# Mutating a helical minibinder against maestro heat-like repeat-containing protein family member 2B

The surface this binder covers is a largely hydrophobic patch, formed by target helices and their neighboring loops and dotted with charged side chains. It belongs to maestro heat-like repeat-containing protein family member 2B from Durocryptodira, and the sequence here may be just one domain. The 66-residue minibinder lays two helices across the patch.

Target sequence: MSKVKISGFVSCLKDYHHGTRGKTRCTLMLTYSNVAVHAPKEQLLSRVEADITGNVIHHYRTSCQDMHLKLTLIQNVTEISCAILETTDSQEFEFSYKLELLGYMLDFIKKEPLDSLASPVRYKAILAIRHLSKLKPSLTLEENP

Starting binder: NLRKIMKKFAKYLQKYIKLYDERKELAKTEPKKSPKAKKIIKKLRKTLNIVSKLYDQIVKEIKKLQ

All structures and binding outcomes here come from computation, and none has been measured. Mutations are always in the binder, and each variant is built on and compared with the best design so far.

## F9E + L13R + R23W

What happens when helix 1 takes on two charged residues and a tryptophan?

Result: A large predicted loss. The variant has no reliable bound structure. Originally, F9 packs against target L106 and L139, L13 against target I129, and R23 against target L117. Burying charges among hydrophobic side chains is a likely cost, though the three mutations cannot be separated.

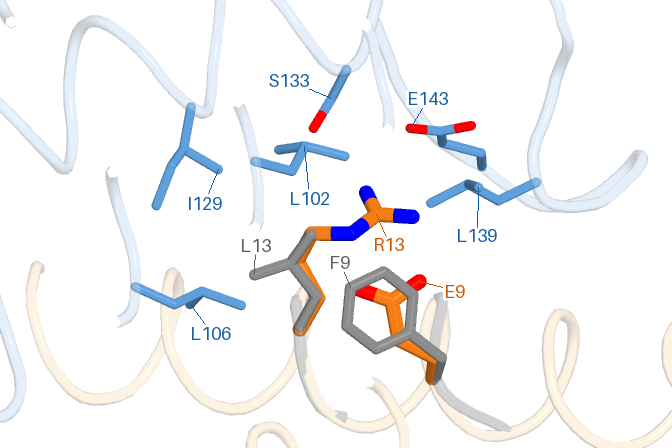
L13R and F9E, overlaid on the earlier design's pose near target L106, I129 and L139, with old side chains gray, new ones orange and target residues blue. Each close-up shows one of several predicted models, with close polar atoms joined by dashes; the discussion ignores those that don't recur across predictions.

## R45S + L48E + V51L

How does helix 2 respond to a serine, a glutamate and a leucine?

Result: The set is predicted to be very damaging, and no dependable pose emerges. In the starting design, R45 rests on target L114, L48 on target I109 and K110, and V51 on target L106. Glutamate could in principle pair with the lysine, but it is probably a poor cover for the isoleucine.

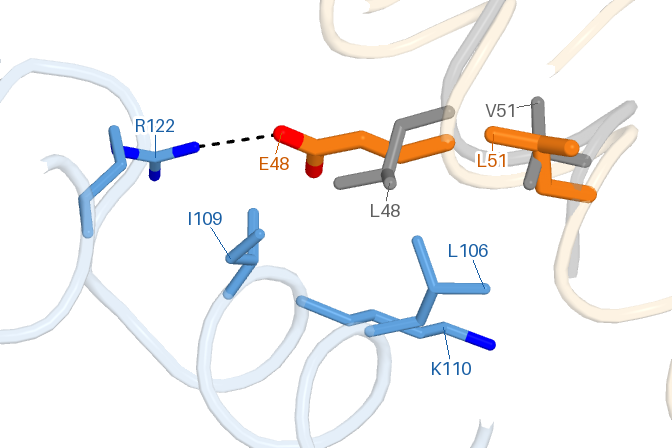
L48E and V51L beside target L106, I109, K110 and R122.

## L13G + A27V + L48F

What if one leucine shrinks and another grows, while an alanine in helix 1 becomes valine?

Result: This variant ranks far lower. Its position on the target is uncertain. Glycine removes the side chain that meets target I129 and tends to loosen helices, while phenylalanine may crowd target I109 and K110. A27 only grazes target L117, making it a less obvious suspect.

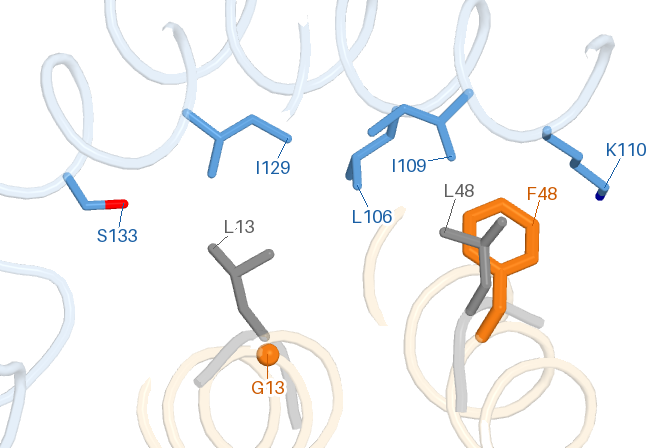
L48F and L13G, overlaid on the earlier design's pose near target I109, K110 and I129.

## V51T

Does it matter if a methyl group in helix 2 becomes a hydroxyl?

Result: The mutation is predicted to be helpful, and it is carried forward. Threonine has nearly the shape of valine and still packs against target L106. Elsewhere, binder A10 loses touch with target T140. These contacts do not explain the gain.

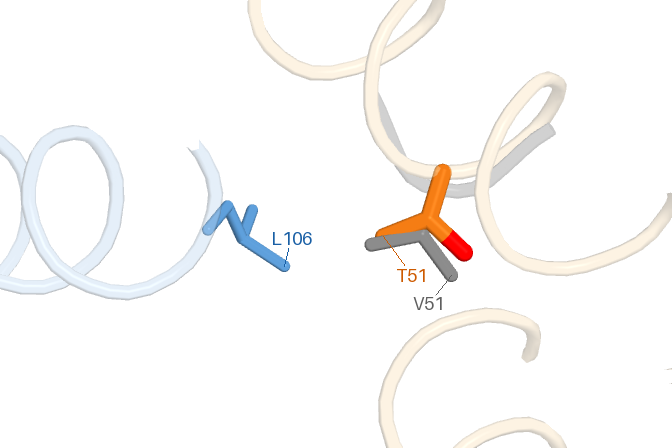
V51T next to target L106.

## L44E + N49D

What do two new acidic residues do on helix 2?

Result: The pair ranks higher, and both mutations stay. Neither original residue has a steady target contact. Afterward, E44 just brushes target L114 and D49 still has no regular partner. Binder R23 gains a hydrogen bond to the backbone of target L114, although it also nears the like-charged target R122, and binder K32 loses its salt bridge to target D115. The acids may help by offsetting the binder's strong positive charge near target K110 and R122.

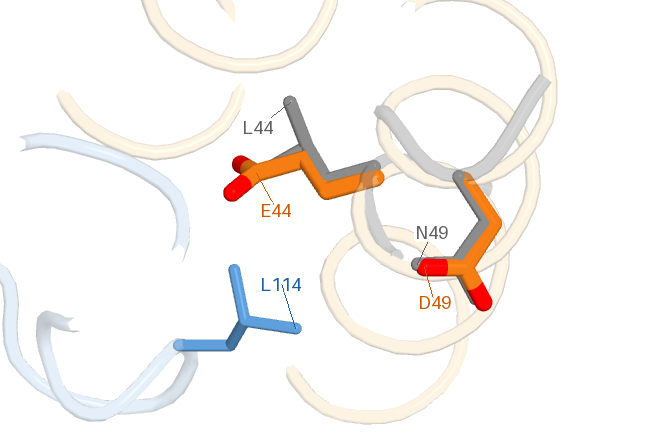
L44E and N49D, with target L114.

## I17L + S52I + Y55Q

How does the design fare with a leucine in helix 1, plus an isoleucine and a glutamine in helix 2?

Result: It is expected to be a weaker binder. Position 17 shifts from target I126 to I129, and position 52 trades a hydrogen bond to target K110 for packing on target L106 and K110. Q55 keeps the tyrosine's hydrogen bond to the target L99 backbone and its contact with target G103, but no longer packs on target L99. Losing the ring is a plausible cause.

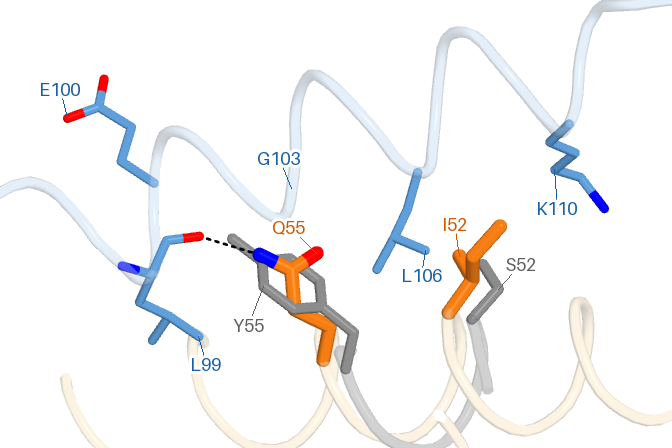
Y55Q and S52I near target L99, G103, L106 and K110.

## S52I + D56K + I58A

What about the same isoleucine with two different companions on helix 2?

Result: A predicted gain, so all three join the best design so far. I52 packs against target K110 in place of the serine's hydrogen bond, which makes chemical sense because much of a lysine side chain is hydrocarbon. Position 56 has no steady target contact before or after, and A58 gives up only a faint touch on target L99. No one mutation can claim the credit.

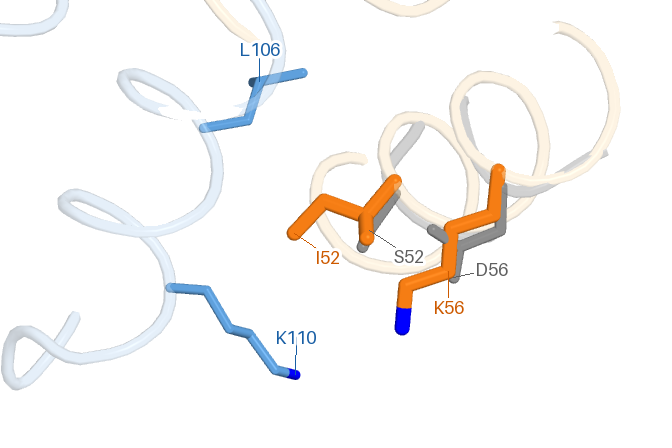
S52I and D56K, with target L106 and K110.

## I17L

What does this helix 1 swap do alone?

Result: It is predicted to be harmless, with no clear benefit, and is not kept. Leucine preserves the isoleucine's contact with target I126 and also reaches target I129. An additional contact does not guarantee a better rank.

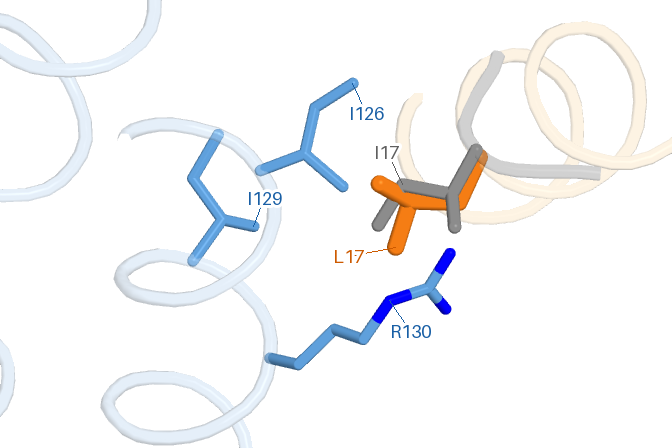
I17L beside target I126, I129 and R130.

## L13I + Y16W + R45K

How do three chemically conservative substitutions fare together?

Result: They are predicted to be highly damaging. The binder cannot be placed with confidence. Beforehand, L13 meets target I129, Y16 lies on target I109 and I126, and R45 touches target L114. Isoleucine branches closer to the backbone than leucine, and tryptophan is bulkier than tyrosine, so either could spoil a close fit.

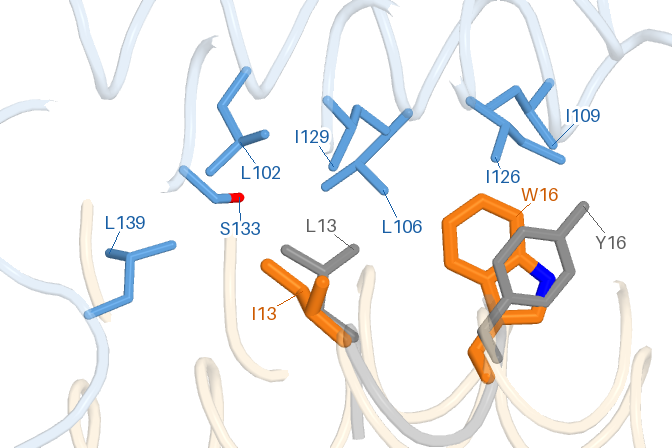
Y16W and L13I near target I109, I126 and I129.

## Y20A + R23Y + Y55D

What happens when two tyrosines are removed and another is introduced?

Result: The variant ranks lower. Y20 packs on target L117, R122 and I126, whereas alanine only skims the last two. Y23 keeps the contact with target L117 but loses the hydrogen bond to the target L114 backbone. D55 gives up both the packing around target G103 and the hydrogen bond to the target L99 backbone. Binder M6 and F9 pick up contacts with target L99, apparently too little to compensate.

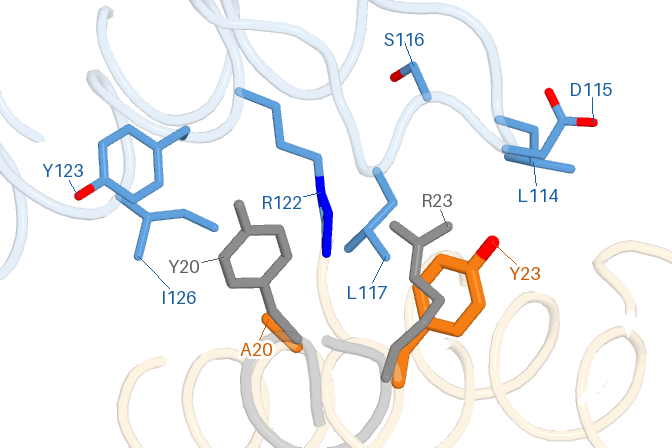
R23Y and Y20A near target L114, L117, R122 and I126.

## L2F + R23W + T51F

What is the effect of three new aromatic side chains across the two helices?

Result: A much weaker binder is expected, and no trustworthy pose is found. L2 has no steady target contact to lose. Tryptophan may be unable to reproduce the hydrogen bond from R23 to the target L114 backbone, and phenylalanine may not fit where the small T51 meets target L106.

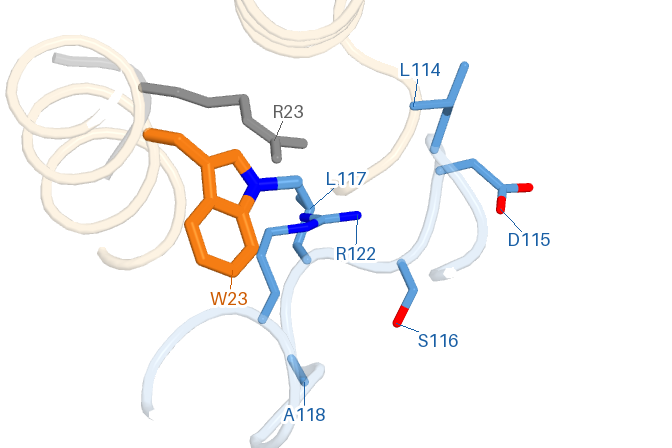
R23W beside the target's L114 to A118 stretch and R122.

## R3Q + R23M + I52V

What if two helix 1 arginines become neutral and position 52 gets smaller?

Result: A predicted loss. Q3 drops faint contacts with target L141 and E143, while V52 still packs on target K110. M23 stays against target L117 and removes the charge beside target R122, but its side chain cannot donate a hydrogen bond to the target L114 backbone. That may contribute, as may lost packing of binder I17 on target I126 and binder I41 on target D115.

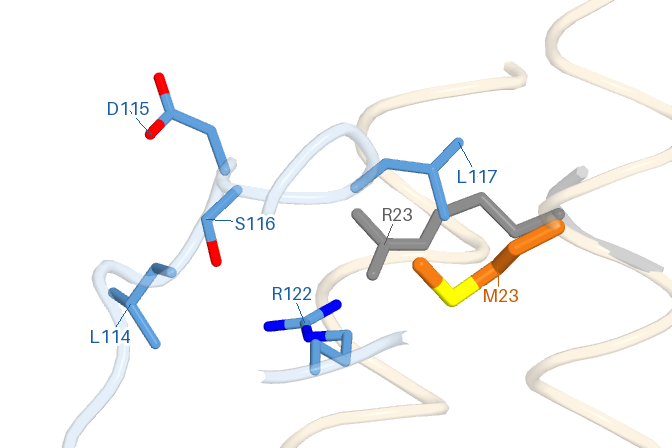
R23M near target L114, L117 and R122.

## M6F + R45V + I52Q

How does a phenylalanine early in helix 1 combine with a valine and a glutamine in helix 2?

Result: The combination ranks far lower. F6 keeps the methionine's contact with target L139 and exchanges target L141 for L99. V45 still touches target L114, and Q52 retains packing on target K110 while adding a hydrogen bond to target D107. Nothing in these contacts accounts for so large a drop.

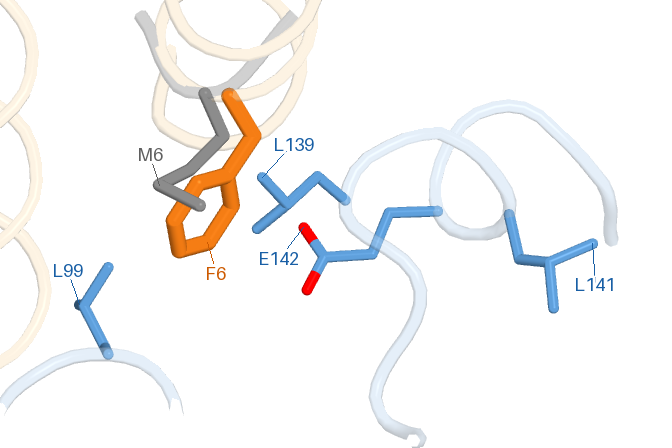
M6F among target L99, L139 and L141.

## I17L + R45G + I62K

What happens when leucine at 17 comes with a glycine and a lysine in helix 2?

Result: The trio is predicted to be advantageous and becomes the best design so far. L17 spreads from target I126 to I129 and R130 as well. G45 retains just a trace of the arginine's contact with target L114, and position 62 grazes target L99 before and after. Since I17L alone is neutral, the gain probably involves the other mutations.

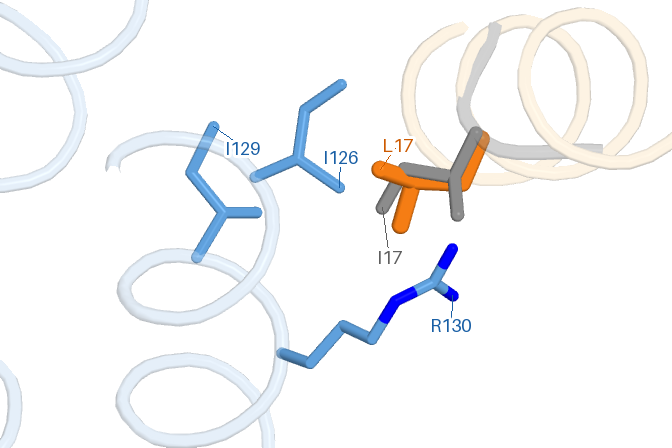
I17L with target I126, I129 and R130.

## T29I + G45A + D49N

What do an isoleucine in helix 1, an added methyl at 45 and a neutral residue at 49 change?

Result: They are predicted to be tolerated, leaving the best design so far in place. Position 29 stays clear of the target, and A45 restores packing on target L114. D49, which by now forms a salt bridge with target K110, gives way to an asparagine that hydrogen-bonds to it. The effects may be small or may cancel.

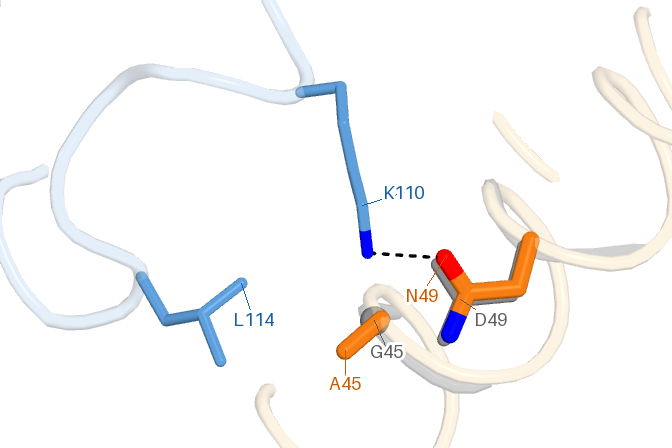
D49N and G45A near target K110 and L114.

## L13F

How does an aromatic ring alone fare at this helix 1 position?

Result: It is predicted to be very harmful. F13 still packs on target I129, but binder D21 loses its salt bridge to target R130, binder L17 leaves that same arginine, and binder T51 leaves target L106. Binder Y55 and K62 gain contacts around target L99 to G103. The pattern suggests that the larger side chain shifts the whole binder.

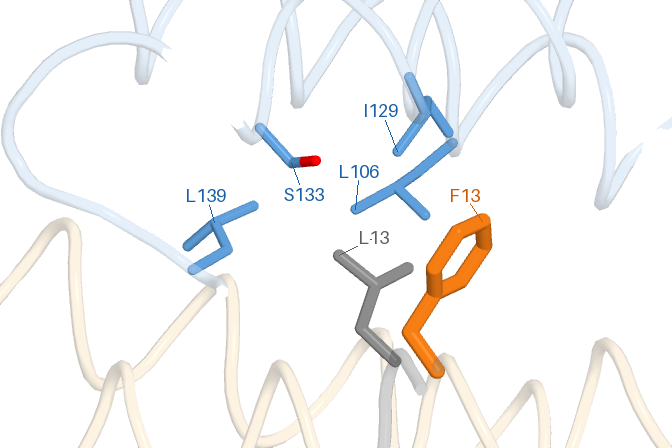
L13F among target L106, I129, S133 and L139.

## R23Q + K24L + I50K

What if helix 1 loses two positive charges and helix 2 gains one?

Result: The rank is about the same, and the mutations are not adopted. Q23 preserves both the packing on target L117 and the hydrogen bond to the target L114 backbone, and it hydrogen-bonds to target R122. L24 touches target L117 as the lysine does, though binder Y20 loses that contact. Position 50 has no steady target partner either way. Hydrogen bonding may matter more than charge at position 23.

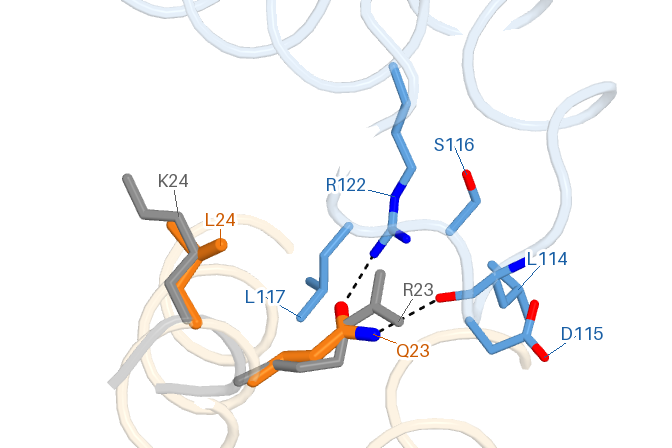
R23Q and K24L near target L114, L117 and R122.

## What this target wants from a binder

The best design overall carries I17L + L44E + R45G + N49D + V51T + S52I + D56K + I58A + I62K. It ranks far higher than the start, and its predicted interface is confident.

Final binder: NLRKIMKKFAKYLQKYLKLYDERKELAKTEPKKSPKAKKIIKKEGKTLDITIKLYKQAVKEKKKLQ

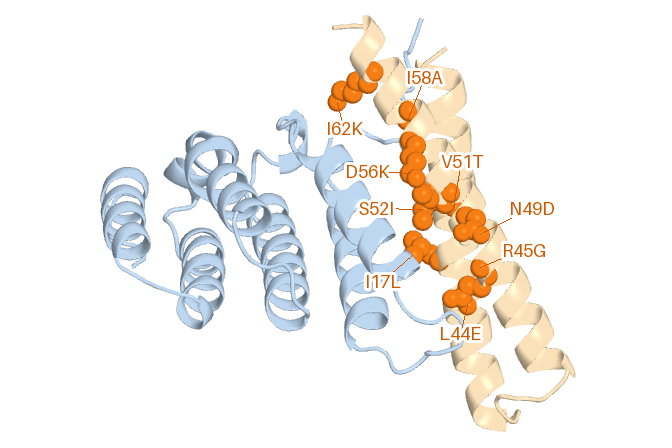
The final complex, with the target pale blue, the binder pale orange and side chains that differ from the start as orange spheres.

On helix 1, the predictions favor a closely fitted hydrophobic face: F9 on target L106 and L139, L13 on target I129, leucine or isoleucine at 17, and Y16 and Y20 over target I126. Leucine at 13 looks especially important, since every variant replacing it ranks far lower, although only phenylalanine is tested alone.

On helix 2, they favor L48 against target I109 and K110, a small threonine at 51 against target L106, I52 along target K110, and the Y55 ring over target L99 and G103. Position 45 does not need a long side chain.

Around this core, the favored design uses polar partners. Binder D21 pairs with target R130, E44 with target R122, and D49 with target K110, though asparagine also appears tolerated at 49. Arginine or glutamine at 23 supplies a hydrogen bond to the target L114 backbone.

The predictions argue against charges at binder positions 9, 13 and 48, bulkier rings at 13, 16, 23, 48 and 51, and removal of the tyrosines at 20 and 55. Most of these warnings come from combined mutations, so they are less certain for any single position.